# Stepwise mutation of a nanobody against a Paenibacillus receiver domain protein

The target was a cyclic-phosphate processing receiver domain-containing protein from Paenibacillus.

Target sequence: MIDLFLDDLRPCPKGFHIARTVEEAVSICESNNIRRLSLDHDLGGVEGNYTLTGYDFCKWLVEKWVLGDYSALPEAIFLHTSNPVGRDNMRQILHRYNPGEVKVYNSPMPEYNLATGGFVEGF

Starting nanobody, numbered sequentially along the chain: QVQLQESGGGLVQPGGSLRLSCAASGDTSSIQQIGWYRQSPGKQRELVATINSDDSAVHVYSVKGRFTISRENAKNAWYLQMNSLKPEDTGVYYCHAELRFSESSWGQGTQVTVSS

Co-folded model of the target and the binder:
């Protein structure tokens, strides 16, 4: 099982794998069991006319759940974005379609400093 | 800054093997994750595999069981062992480093061609 951090800019928490785009995160989730998933909303480094967001990733994940495909069923999801509207939208769709096993937190992981991008020592 | 240099690409028949190498120089202690990406003609660059500083590895579905990312024991070098190569694996393979403080670095790329 792995821990996955989706963010286009911030440094990855220690022990996590980094995905910088929704496409990367999807590829990793399709081929690995995920333990903890930490999501940003705003992923502005994506090239092209369309910037996919953490909400777009949540739609992909929820579609898998709705179709009975639990290959990407993390134990926990942390919404680490500083975008309050995006965070609430992601929280709502994950809550609505949650198969009942995924813990969704409306905050970053406690040991992770969102402003500096670093973990507190001792983790 | 970190400089990355790939090597080991070439021409190979379907079913063959290649081992790509990525050598890092500069501030290599800042590397948090090394990734291999590939770009086929006319397509976007796509993730192949990653390995973090804890030696935890991730491989995408299309290469799982055939490709293996690894790290050299003495640090500063990483490998992609590619077995059972297929024509669809053809492309330019790039080494990529995720660094501390939201920085990253790309290598120049190495060509892999799988054809009968």
């Amino acid at each position: 099982m792995i821990d996955l951090f989706l963010d286009d800019l911030r440094p990855c928490p220690k022990g996590f794998h980094i995905a910088r785009t929704v496409e990367e995160a999807v590829s990793i989730c399709e081929s690995n069991n995920i333990r903890r998933l930490s999501l940003d909303h705003d992923l502005g480094g994506v090239e092209g006319n369309y910037t996919l967001t953490g909400y777009d990733f949540c739609k992909w994940l929820v579609e898998k759940w709705v179709l009975g495909d639990y290959s990407a069923l993390p134990e926990a999801i942390f919404l680490h974005t500083s975008n309050p509207v995006g965070r609430d939208n992601m929280r709502q769709i994950l809550h609505r379609y949650n198969p009942g096993e995924v813990k969704v937190y409306n905050s970053p992981m406690p040991e992770y400093n969102l402003a500096t991008g670093g973990f507190v020592e001792g983790f | 800054q970190v400089q990355l240099q790939e090597s080991g690409g070439g021409l190979v028949q379907p079913g063959g093997s290649l081992r790509l190498s990525c050598a890092a120089s500069g501030d290599t202690s800042s590397i948090q994750q090394i990734g291999w990406y590939r770009q086929s003609p006319g397509k976007q660059r796509e993730l192949v595999a990653t390995i973090n500083s804890d030696d935890s590895a991730v491989h995408v579905y299309s290469v799982k069981g055939r490709f293996t990312i690894s790290r050299e024991n003495a640090k500063n070098a990483w490998y992609l062992q590619m077995n059972s190569l297929k024509p669809e694996d053809t492309g330019v393979y790039y080494c990529h480093a995720e660094l501390r403080f939201s920085e990253s670095s790309w290598g120049q790329g190495t060509q892999v061609t799988v054809s009968s």

Every structure and outcome below reflects a computed prediction of the interface, and none was measured in a laboratory.

## Mutant 1: E98->D

Shortening a CDR3 side chain with E98->D gave a predicted gain. The glutamate had formed a salt bridge with target R20 and rested against both R20 and I18. Aspartate kept the salt bridge and the I18 contact, while giving up the packing against R20.

Elsewhere, binder Q32 now met target P11 and hydrogen-bonded to the C12 backbone, and binder N52 bonded to the backbone of target F16. The shorter acid may have let the other loops settle more closely. This mutant became the baseline, the design against which the next mutation was judged.

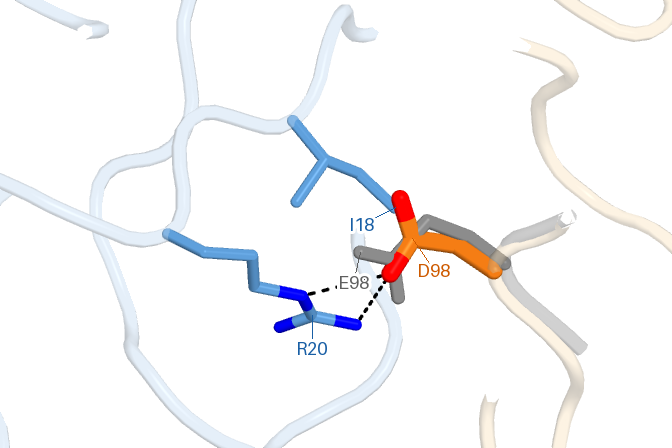
E98->D beside target I18 and R20, with the old side chain in gray, the new one in orange and target residues in blue. The close-ups each come from a single predicted structure, whose polar contacts are dashed; the text counts only contacts that most of the models share.

## Mutant 2: D54->E

With D54->E in CDR2, the modelled interaction got stronger. Aspartate had only grazed target K14 and G15, whereas glutamate lay against K14. The extra methylene probably helped the side chain reach the lysine, and their opposite charges were compatible, although no salt bridge appeared. E54 joined D98 in the baseline.

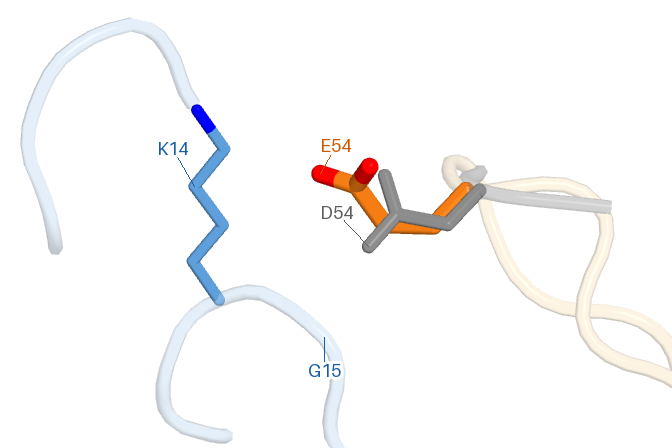
D54->E with target K14 and G15.

## Mutant 3: R100->Y

The CDR3 mutation R100->Y was predicted to be beneficial. Arginine had leaned on target F119, while tyrosine sat against P11 instead. The neighboring binder residue F101 also gained contacts with target P11 and G117, although binder S102 lost its hydrogen bond to the backbone of target L9.

Aromatic rings often fit well against proline, so the new packing around P11 plausibly outweighed the lost bond. Y100 was carried forward with E54 and D98.

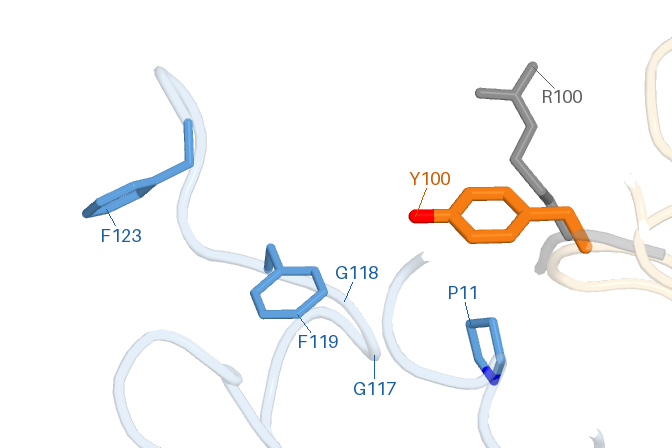
R100->Y among target P11, G117, G118, F119 and F123.

## Mutant 4: F101->Y

Adding a hydroxyl in CDR3 through F101->Y was predicted to be neutral. Phenylalanine had touched target P11 and G117. Tyrosine stayed on P11, lay against T116 and hydrogen-bonded to the backbone of T116 and G117. A hydroxyl must give up bonds to water as it enters an interface, which may explain why the new bonds brought no net benefit. The baseline kept F101.

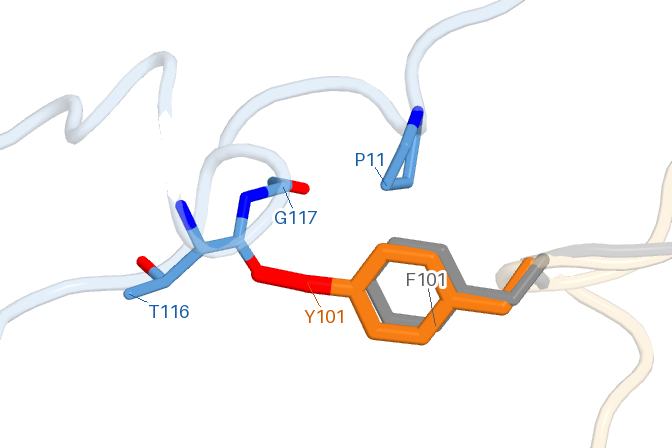
F101->Y next to target P11, T116 and G117.

## Mutant 5: A57->T

The calculation neither favored nor disfavored A57->T in CDR2. Alanine had made only glancing contact with target H17, and threonine merely brushed H17 and N32. Next door, binder V58 lost its contact with target I2. Position 57 seemed too peripheral for this modest enlargement to matter, and alanine stayed.

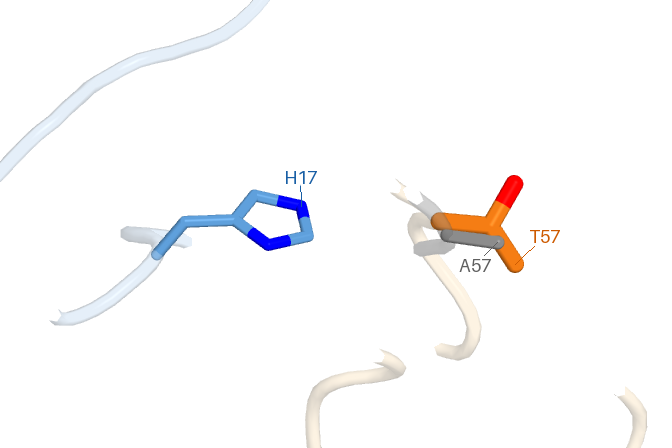
A57->T near target H17.

## Mutant 6: N52->T

A large predicted loss followed N52->T in CDR2. Asparagine had hydrogen-bonded to the backbone of target G15 and F16 while resting on H17, and threonine preserved only the H17 contact. Binder Y100 also came away from target P11.

New packing of binder Q32 against target C12 and a salt bridge from binder E54 to target K14 did not compensate. The short, branched threonine probably could not reach the backbone groups that the amide had engaged. N52 was retained.

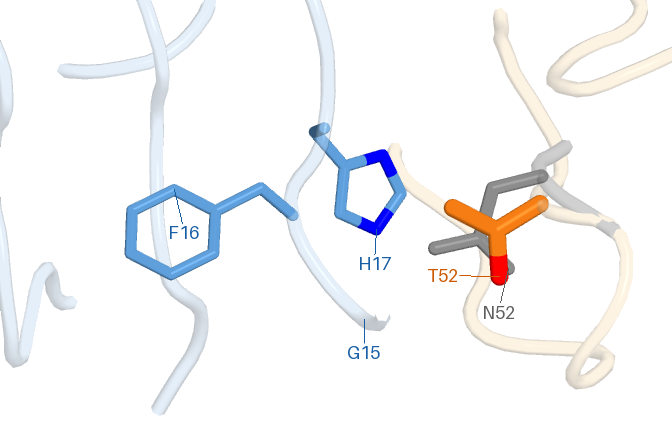
N52->T alongside target G15, F16 and H17.

## Mutant 7: L99->I

L99->I, in CDR3, left the modelled interaction essentially unchanged. Neither leucine nor isoleucine made a consistent contact with the target, so exchanging these hydrophobic isomers presumably had little to act on. Even a residue flanked by interface positions can lie outside the interface. The baseline kept L99.

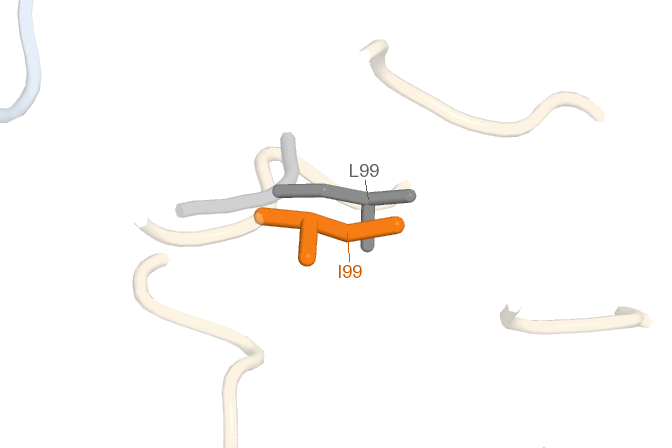
L99->I, with no target residue close enough to be drawn.

## Mutant 8: D98->N

Removing a CDR3 charge with D98->N produced neither a predicted gain nor a loss. Asparagine remained against target I18 and replaced the salt bridge to R20 with a hydrogen bond, while binder F101 lost touch with target G117. The similar shapes of aspartate and asparagine suggested that a well-placed polar group mattered more here than a full negative charge. D98 stayed in the baseline.

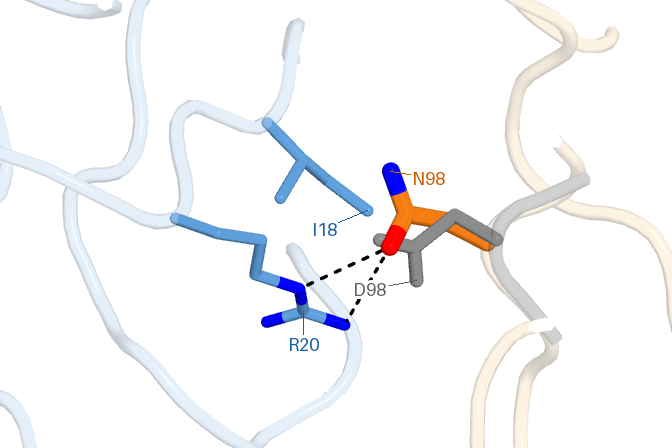
D98->N with target I18 and R20.

## Mutant 9: S56->K

The CDR2 mutant S56->K was predicted to bind more weakly. Serine had nestled against target H17 and hydrogen-bonded to it through its hydroxyl. Lysine bonded to H17 only through its own backbone, and binder F101 lost its contact with target G117. A long, flexible side chain apparently could not reproduce the close fit of serine, and the mutation was discarded.

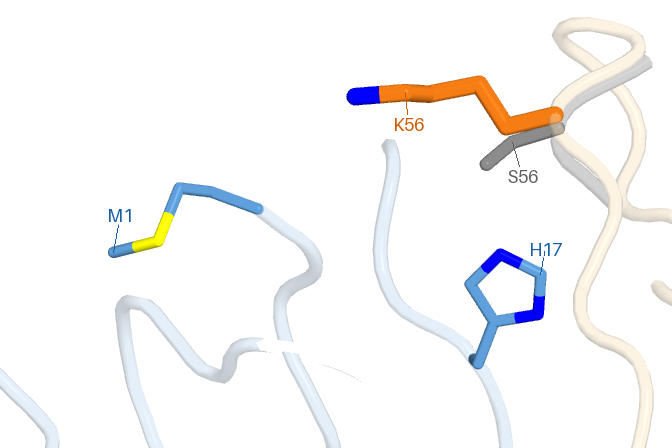
S56->K near target M1 and H17.

## Mutant 10: S56->F

Placing a ring at the same position, S56->F, was strongly disfavored by the calculation. Phenylalanine lay against target G15 and H17, but a backbone hydrogen bond again replaced the hydroxyl's bond to H17.

Farther along the binder, V58 parted from target N32, and the backbone hydrogen bond to target S31 passed from binder H59 to Y61. The bulky ring may have shifted this whole stretch, adding to the cost of losing the hydroxyl. The baseline was unchanged.

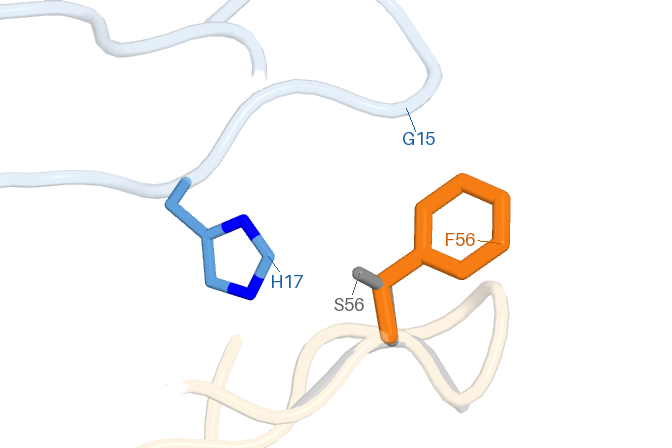
S56->F beside target G15 and H17.

## Mutant 11: S56->D

The modelled interaction got weaker with S56->D. Aspartate lost serine's packing and side-chain hydrogen bond with target H17, leaving a bond from its backbone, and no other contacts changed. Since positive, aromatic and negative replacements had all fared worse, the likeliest requirement was serine's small size and hydroxyl. S56 remained.

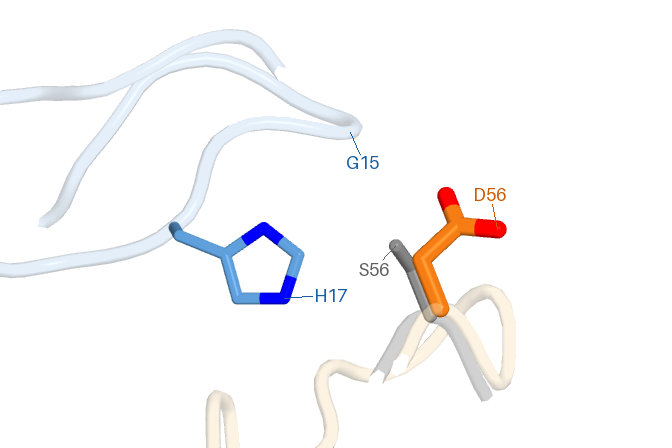
S56->D with target G15 and H17.

## Mutant 12: T50->R

T50->R, at the beginning of CDR2, was predicted to be highly deleterious. Threonine had hydrogen-bonded to target H17 in the starting design but only skimmed it in the baseline. With arginine, the nanobody could not be placed reliably on the target, so there were no new contacts to interpret. There may have been too little room for a long, charged side chain. T50 was kept.

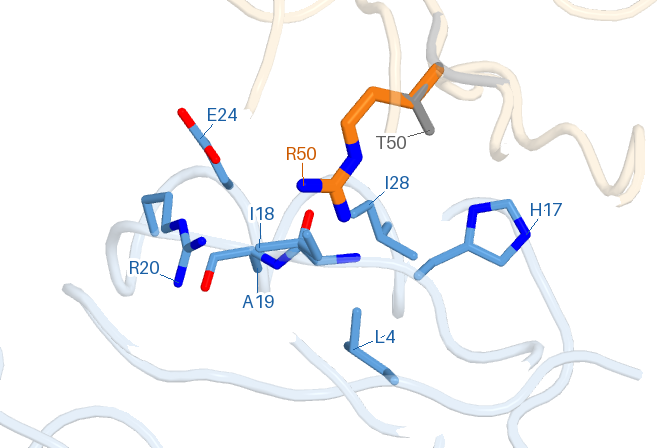
T50->R laid onto the baseline's pose, among target L4, H17, I18, A19, R20, E24 and I28.

## Mutant 13: N52->S

The calculation disfavored N52->S in CDR2. Like threonine before it, serine touched target H17 but lacked asparagine's hydrogen bonds to the G15 and F16 backbone. Binder F101 also slipped off target G117. The penalty was milder than for threonine, perhaps because serine is unbranched, but both results pointed to a need for the amide. The baseline kept N52.

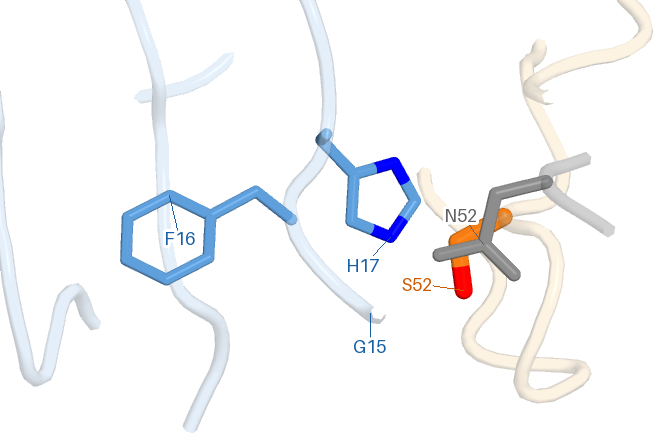
N52->S next to target G15, F16 and H17.

## Mutant 14: D98->T

The CDR3 mutant D98->T was predicted to bind much more weakly. Threonine still met target I18 but had no link to R20. The losses spread to binder Q32's hydrogen bond with the target C12 backbone, binder Y37's packing against target E24, and binder F101's contact with target G117.

Glutamate, aspartate and asparagine had all engaged R20, so that link may have helped to seat the wider interface. D98 was retained.

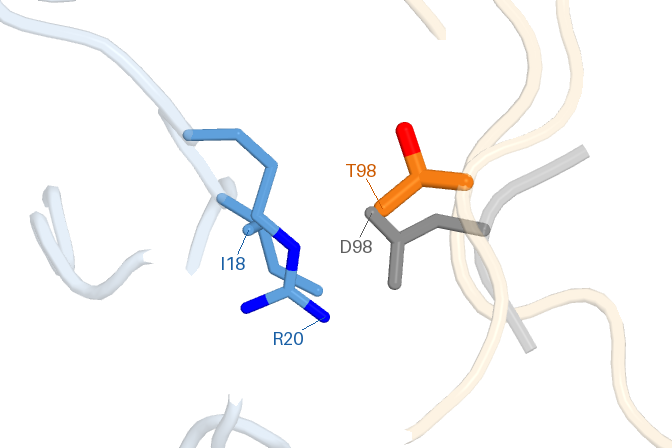
D98->T beside target I18 and R20.

## Mutant 15: E54->W

Introducing tryptophan into CDR2 with E54->W brought a predicted loss. Glutamate had rested on target K14, while tryptophan covered both K14 and G15, so the contacts alone did not explain the result. Taken with the earlier aspartate, it suggested a preference for both negative charge and sufficient reach near the lysine. E54 stayed.

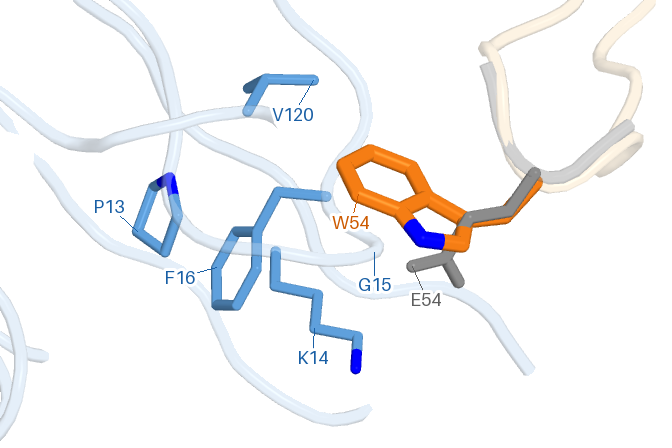
E54->W among target P13, K14, G15, F16 and V120.

## Mutant 16: T50->G

When T50->G removed a CDR2 side chain, the modelled interaction got far weaker. As with arginine, no dependable arrangement of the complex emerged. Threonine's faint contact with target H17 could hardly account for this. Because both enlarging and removing the side chain were so costly, T50 may have supported the shape of the nanobody's binding face. It remained in place.

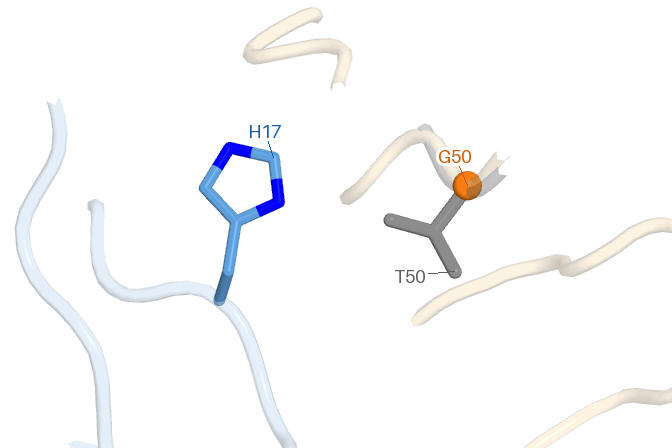
T50->G laid onto the baseline's pose, near target H17.

## The final design: D54->E, E98->D and R100->Y

The best design overall was mutant 3, which combined D54->E, E98->D and R100->Y. It was predicted to bind much more tightly than the starting nanobody, although confidence in its modelled interface was only moderate.

Final sequence: QVQLQESGGGLVQPGGSLRLSCAASGDTSSIQQIGWYRQSPGKQRELVATINSEDSAVHVYSVKGRFTISRENAKNAWYLQMNSLKPEDTGVYYCHADLYFSESSWGQGTQVTVSS

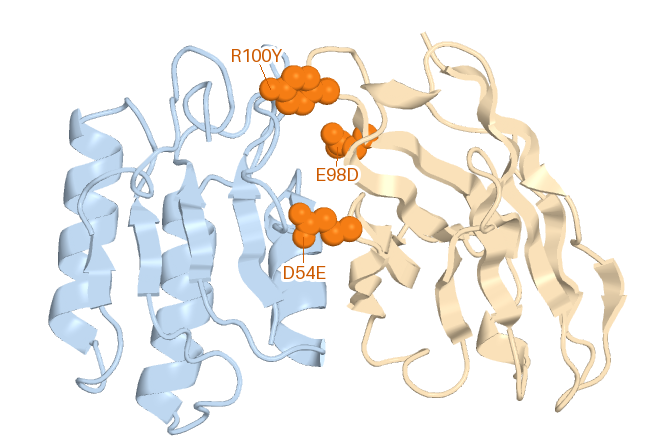
The whole final complex, with the target in pale blue, the binder in pale orange and the side chains that differ from the start as orange spheres.

## What the predictions favored against this target

In CDR3, the predictions favored a short polar residue at position 98 that could touch target I18 and bond to R20, with aspartate and asparagine serving about equally. They also favored aromatic rings against target P11: tyrosine at binder position 100, and either phenylalanine or tyrosine at 101.

In CDR2, the preferred residues were asparagine at 52 for the backbone of target G15 and F16, glutamate at 54 beside target K14, and serine at 56 for target H17. Threonine at 50 appeared important despite its minimal contact.

Other binder positions shared the interface but were never mutated, so their preferences remained untested. In CDR1, Q32 and Q33 bonded to the target backbone at C12 and I18, respectively. Binder Y37 bonded to target E24, binder L47 and V58 gave hydrophobic cover to target I28, and binder H59 and K64 bonded to target S31.

The changes to avoid, by these calculations, were arginine or glycine at binder position 50, losing the amide at 52, tryptophan at 54, bulky or charged residues at 56, and a residue at 98 that could not engage target R20. Added bulk and extra contacts did not guarantee a predicted gain, especially when they displaced a well-placed hydrogen bond.